Biochemist: The target is a pathogenicity island protein from Staphylococcus, with this sequence: MNQQKLEILTLISYQLRKSVNDQYESYEHTVTENGKETTYQVNREQHLEEVMKWATQQLKNNFEIGE

The starting nanobody is: EVQLVESGGGLVQPGGSLRLSCAASGFLSIKYSRIHWVRRAPGKGEELVARILPLDNSTYYADSVKGRFTISADISKNTAYLQMNSLRVEDTAVYYCARDLPFGGFTISSRNLDHWGQGTLVTVSS

Structural biologist: Every structure and outcome here is a computed prediction about the interface, with no measurement behind it.

Biochemist: Numbering each chain sequentially, round one makes the binder swaps L28->Q in CDR1 and L101->Y in CDR3. What happens?

Structural biologist: The pair scores below the starting design, which remains the incumbent. Both leucines give way to more polar side chains, but neither design docks reliably, so contacts cannot explain the drop.

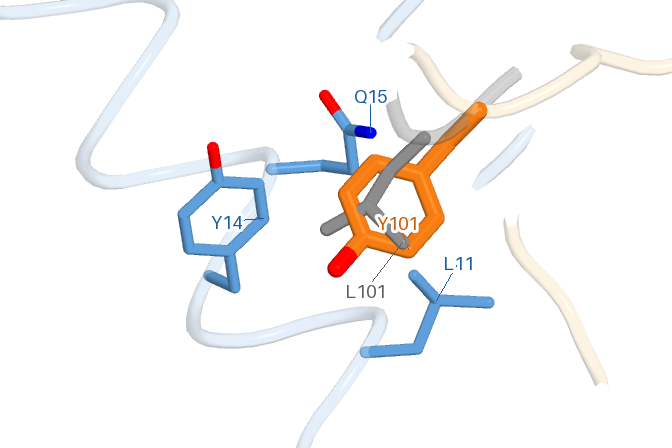
L101->Y near target L11, Y14 and Q15, with the old side chain gray, the new one orange and target residues blue. Here and below, any dashes link polar atoms that lie close in one sampled model; the text goes by what most predictions agree on, which may be fewer bonds.

Biochemist: What about F103->L in CDR3?

Structural biologist: Predicted affinity is about level, and F103 stays. The binding geometry is uncertain with either the ring or the smaller aliphatic side chain.

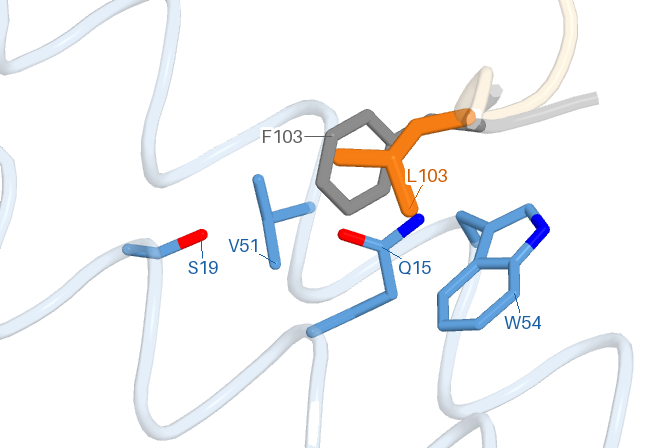
F103->L with target Q15, S19, V51 and W54.

Biochemist: And R34->W in CDR1 with T107->V in CDR3?

Structural biologist: That comes out behind in the prediction. It trades a charge and a hydroxyl for hydrophobic surface, but without a dependable pose I cannot say which matters.

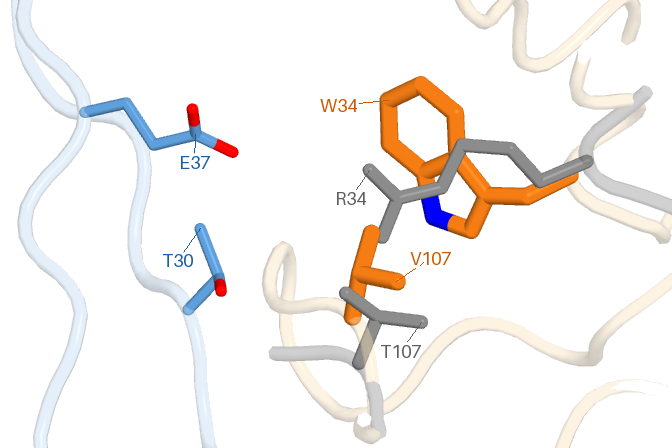
T107->V and R34->W with target T30 and E37.

Biochemist: Round four is G105->N in CDR3. How does it fare?

Structural biologist: Predicted affinity is higher, making this the incumbent. A credible pose now appears, in which the binder's N105 forms a backbone-to-backbone hydrogen bond with T32 on a target strand. Glycine could make that bond too, so asparagine may help by making the loop less flexible.

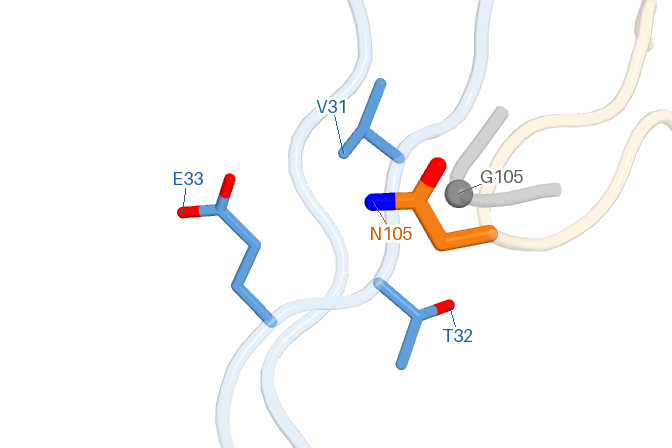
G105->N beside target V31, T32 and E33.

Biochemist: What does Y32->R in CDR1 do?

Structural biologist: It scores below the incumbent. The binder's tyrosine hydrogen-bonds to target E7 and rests against E7, I8 and L11 on a helix. With arginine, the docking becomes uncertain. A positive charge might seem suited to glutamate, but it probably cannot replace the ring's fit against the hydrophobic neighbors.

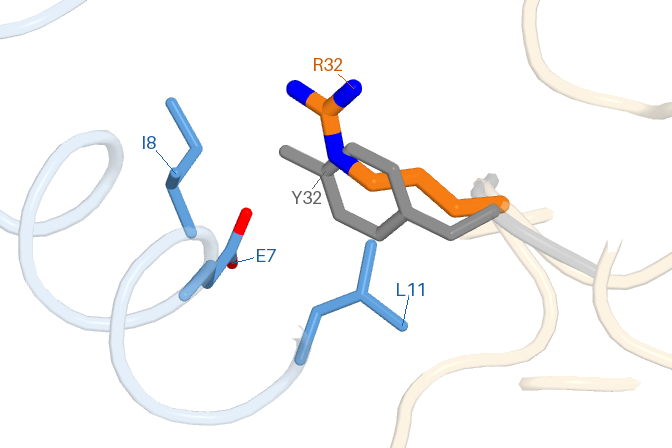
Y32->R with target E7, I8 and L11.

Biochemist: Next come S29->P in CDR1 and N112->H in CDR3.

Structural biologist: They come out ahead in the prediction, and both are kept. Binder S29 has no stable partner, whereas proline lies against target E7 and may stiffen its loop. Position 112 exchanges a hydrogen bond to target K18 for contact with target Y24, while binder D114 gains a salt bridge to that lysine. Neither swap can take the credit alone.

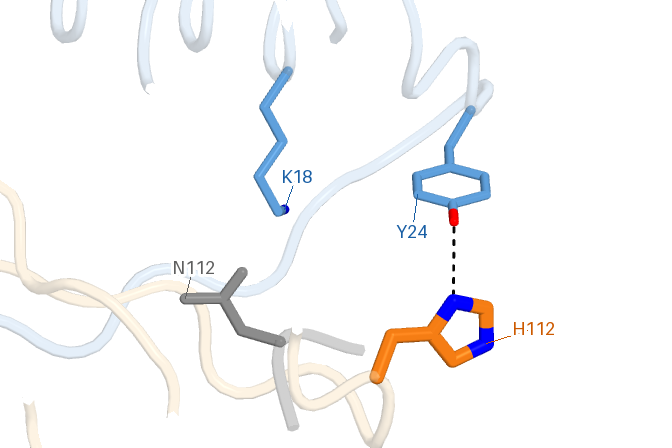
N112->H with target K18 and Y24.

Biochemist: How about G104->L in CDR3?

Structural biologist: Predicted affinity is lower, so glycine stays. It only grazes target W54, yet the leucine version has no reliable placement. The loop may need either glycine's small size or the unusual backbone angles it allows.

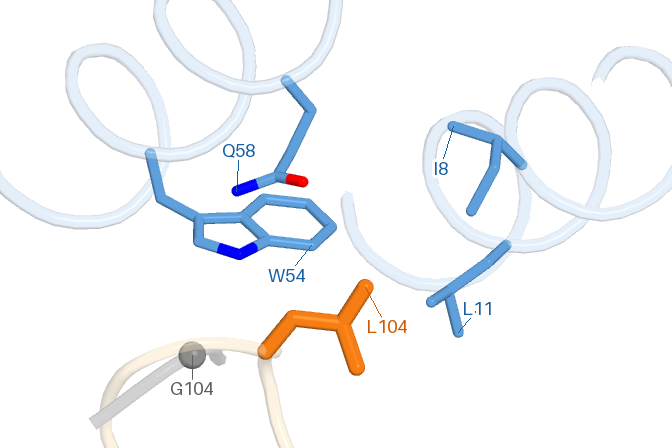
G104->L with target I8, L11, W54 and Q58.

Biochemist: Round eight combines I108->L and S109->R in CDR3.

Structural biologist: The combination scores below the incumbent. Leucine keeps isoleucine's contact with target H47 and adds target Y27. Arginine, like serine, lies against target E28 and hydrogen-bonds to it through the backbone. Nothing is visibly lost, so the contacts leave this result unexplained.

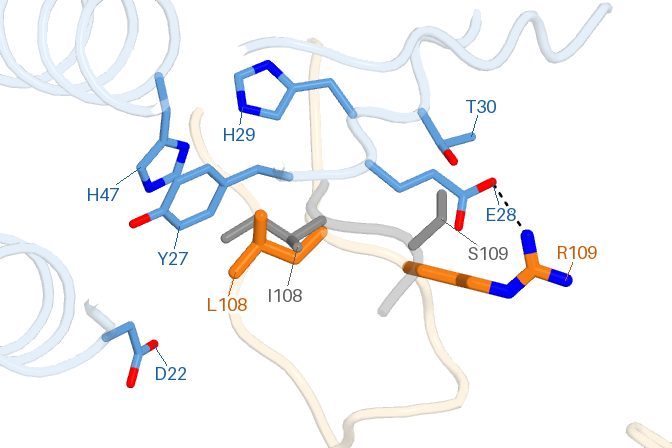
I108->L and S109->R with target residues including Y27, E28 and H47.

Biochemist: And F103->Y with N105->L, in the same loop?

Structural biologist: They come out behind in the prediction. Tyrosine retains the ring's contacts with target Q15, V51 and W54 and adds a hydrogen bond to S19, while leucine preserves the backbone bond to target T32. Burying a hydroxyl or losing asparagine's polar group could be costly, but the contacts show no clear cause.

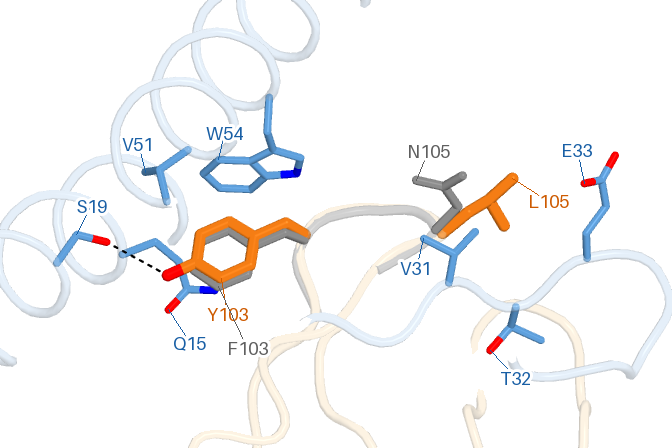
F103->Y and N105->L with target residues including Q15, S19, T32 and W54.

Biochemist: What happens with F106->I and I108->L, also in CDR3?

Structural biologist: This pair scores above the incumbent and replaces it. Isoleucine keeps target H29 and E50 but gives up V31, and leucine still meets target H47. Binder F103 now also reaches target H29, H47 and E50, although binder Y32 loses target I8 and binder L101 stops packing against target Q15. A smaller residue at 106 may let F103 settle deeper, but that swap is not isolated.

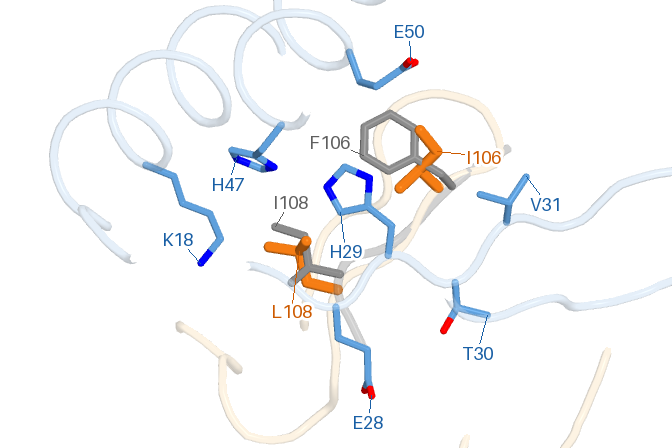
F106->I and I108->L with target residues including H29, V31, H47 and E50.

Biochemist: Round eleven stays in CDR3, with I106->N and S109->N.

Structural biologist: Predicted affinity is much lower. Position 106 leaves target H29 and E50 for V31, and position 109 still touches target E28 but loses its backbone bond. Binder N105 also loses its hydrogen bonds to target T32, and binder L108 leaves target H47. Together, the swaps seem to disrupt the loop's pairing with the target strand.

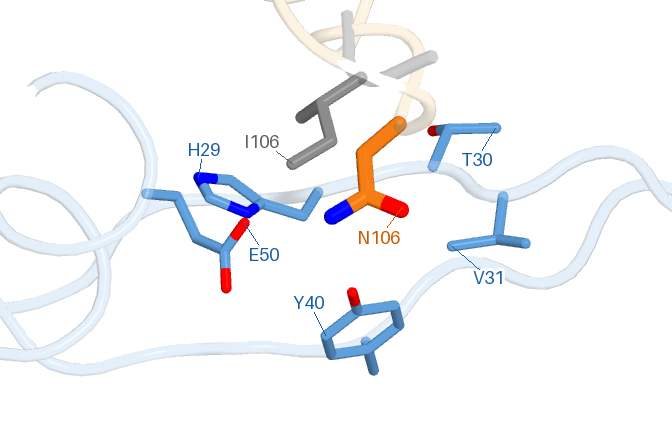
I106->N with target residues including H29, V31 and E50.

Biochemist: What about S109->R with H112->F, both in CDR3?

Structural biologist: That design comes out behind in the prediction. Arginine preserves serine's contacts with target E28. Binder H112 touches target Y24 and has a backbone hydrogen bond to K18, whereas phenylalanine finds no lasting partner. That loss is a plausible cause, though S109->R now appears in two losing pairs and may contribute.

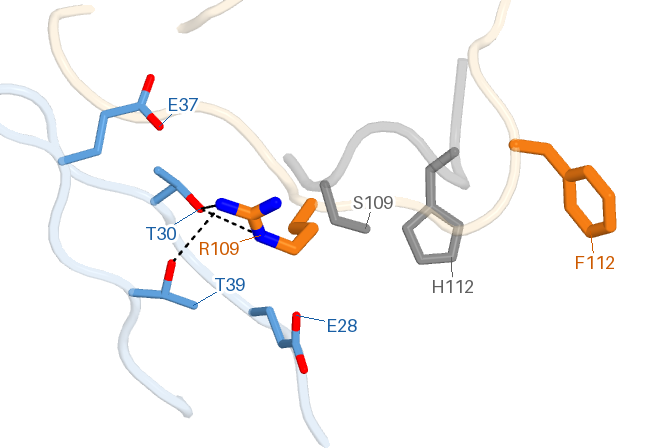
H112->F and S109->R with target E28, T30, E37 and T39, the old binder overlaid on the new pose.

Biochemist: And R51->W in CDR2 with L101->W in CDR3?

Structural biologist: They score far below the incumbent. Binder R51 forms a salt bridge with target E37, which the uncharged tryptophan merely brushes. At 101, tryptophan keeps leucine's contacts with target L11, Y14 and Q15, but binder H112 loses its bond to target K18 and binder H115 leaves target Y14. The missing charge and the added bulk could both hurt.

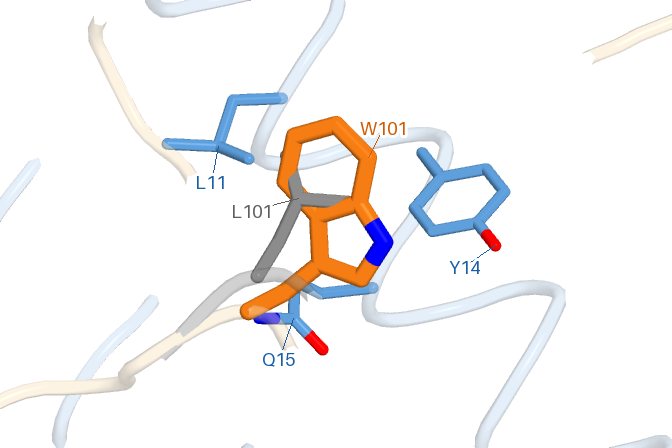
L101->W with target L11, Y14 and Q15.

Biochemist: Round fourteen puts L101->R and T107->N into CDR3.

Structural biologist: Predicted affinity is far lower. In the incumbent, L101 sits against target L11 and Y14, and T107 pairs with the backbone of target T30. The variant has no trustworthy pose. A charge on that hydrophobic patch may be unwelcome, and asparagine is less inclined than threonine to form a strand.

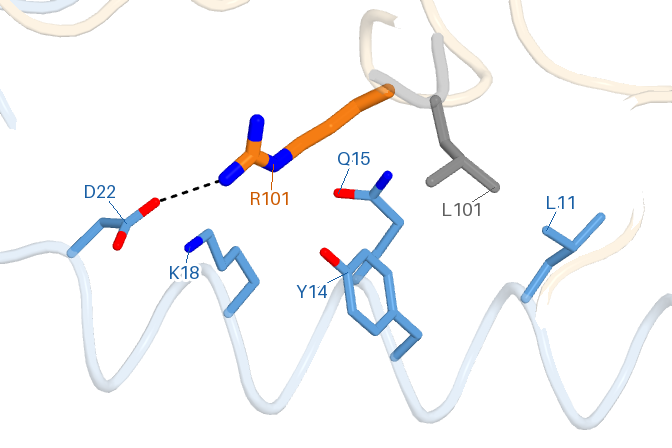
L101->R with target L11, Y14, Q15, K18 and D22.

Biochemist: What does L108->G do by itself?

Structural biologist: It comes out far behind in the prediction. This CDR3 leucine leans on target H47, while glycine only skims target E28 and H29. Binder H112 also loses target K18 and Y24, and binder H115 loses target Y14. The side chain probably anchors the wider loop, and glycine's flexibility may compound its removal.

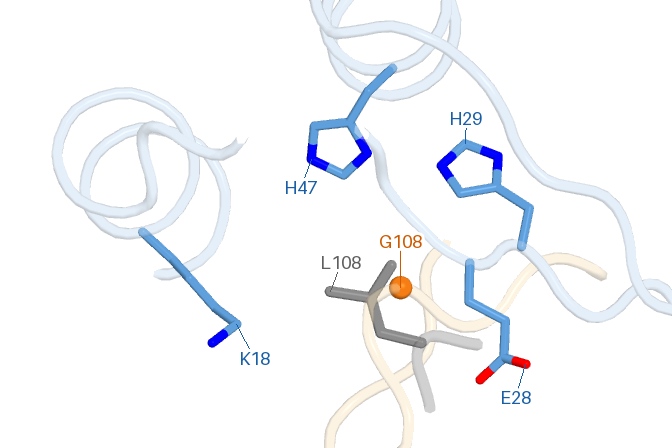
L108->G with target K18, E28, H29 and H47.

Biochemist: How do P102->N and H115->T fare in CDR3?

Structural biologist: They score far below the incumbent. The backbone hydrogen bond at 102 shifts from target Q15 to W54, and threonine loses histidine's contact with target Y14. Binder L101's bond to target Q15 and binder D114's salt bridge also disappear, despite some new CDR1 contacts. Proline's rigidity and a ring at 115 may both help seat the loop on the helix.

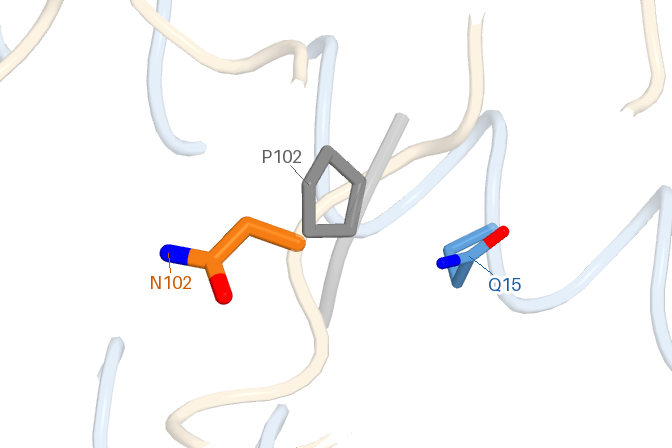
P102->N with target Q15.

Biochemist: And L101->F with H115->F, in that same loop?

Structural biologist: Predicted affinity is higher, and both swaps join the incumbent. Binder F101 keeps the packing against target L11 and Y14 and the backbone bond to Q15, and binder F115 still meets target Y14. Binder H112 loses its bond to target K18. With no new partners, the gain may reflect a snugger fit of one or both phenyl rings.

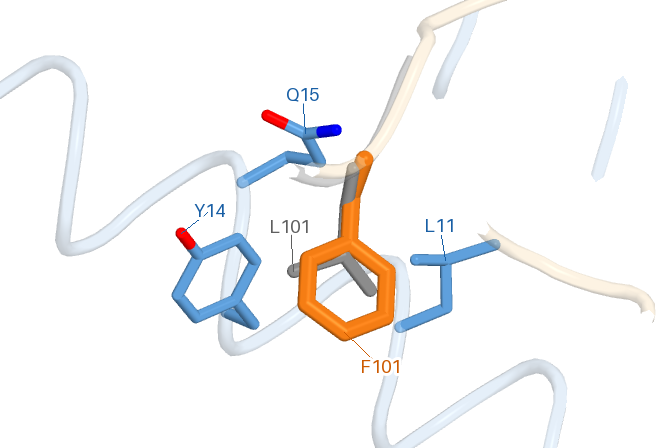
L101->F with target L11, Y14 and Q15.

Biochemist: Round eighteen makes F101->E and F103->I in CDR3.

Structural biologist: The prediction puts them far behind. Glutamate keeps the same partners but brings a charge against target L11 and Y14. Isoleucine holds target Q15, V51 and W54 while losing H29, H47 and E50. Charge burial and shorter reach are both plausible costs. The earlier F103->L is neutral, but in a design without a settled pose.

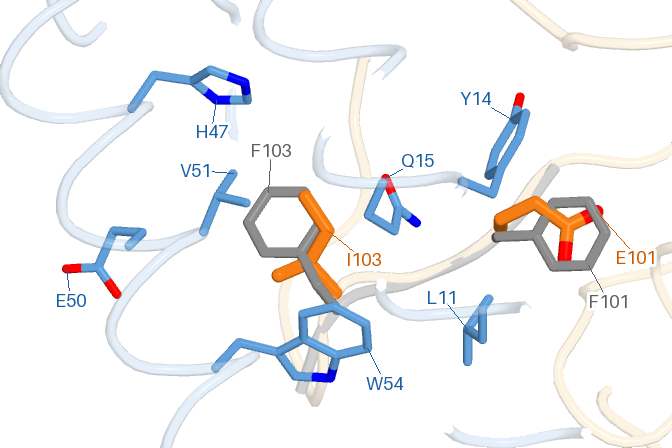
F103->I and F101->E with target residues including L11, Y14, H47 and W54.

Biochemist: What about L28->F in CDR1 with R51->S in CDR2?

Structural biologist: Predicted affinity is much lower, so the incumbent stands. Phenylalanine keeps target T10 and L11 but loses E7, and neighboring binder F27 shifts from target Y14 toward L6 and E7. Serine cannot form the salt bridge to target E37. Both rounds that remove R51 fall sharply, which suggests the bridge matters, though each includes another swap.

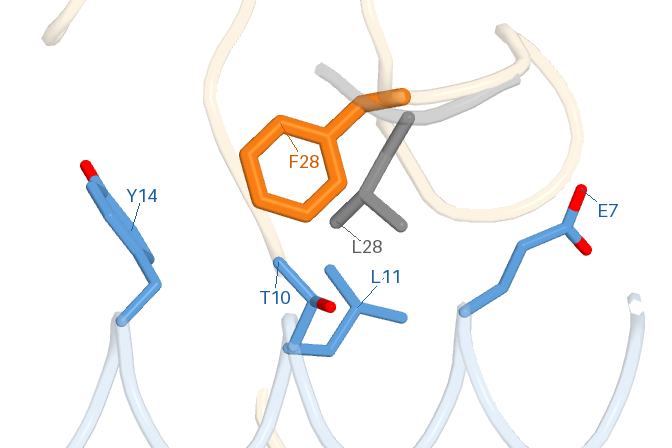
L28->F with target E7, T10, L11 and Y14.

Biochemist: Which design is best overall?

Structural biologist: The one from round seventeen, carrying S29->P, L101->F, G105->N, F106->I, I108->L, N112->H and H115->F. It scores far above the start, with moderate confidence in its predicted interface. Its sequence is: EVQLVESGGGLVQPGGSLRLSCAASGFLPIKYSRIHWVRRAPGKGEELVARILPLDNSTYYADSVKGRFTISADISKNTAYLQMNSLRVEDTAVYYCARDFPFGNITLSSRHLDFWGQGTLVTVSS

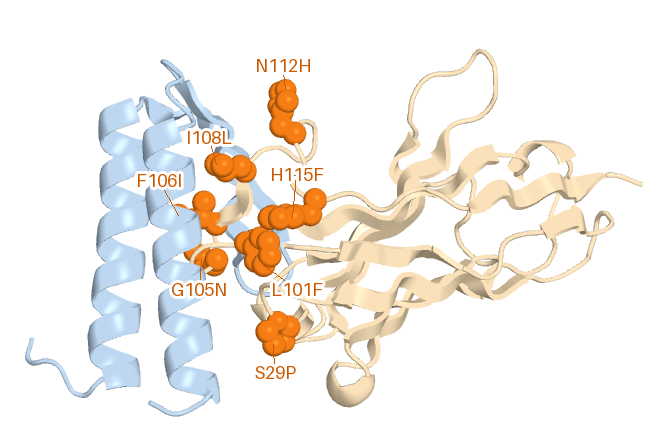
The final complex, with the target pale blue, the binder pale orange and side chains that differ from the start as orange spheres.

Biochemist: So what does this target want from a binder?

Structural biologist: The predictions favor a CDR3 that pairs with the target's strand, joining the backbones of binder N105, T107 and S109 to target T32, T30 and E28. Hydrophobic side chains lie in between, with binder I106 against target H29 and E50 and binder L108 against target H47. The ring of binder F103 reaches those same residues along with target Q15, V51 and W54.

Along the target helix from E7 to Y14, they favor nonpolar and aromatic side chains: F27, L28, P29 and Y32 from CDR1, and F101 and F115 from CDR3. Charges suit positions with an opposite partner, as with binder R51 at target E37 and binder D114 at target K18.

The predictions also favor keeping the binder's G104 and probably P102, which appear to shape the loop. They argue against arginine at binder position 32 and glycine at 108. Less certainly, because those swaps come in pairs, they disfavor a charge at 101, a polar residue at 106 and the loss of R51.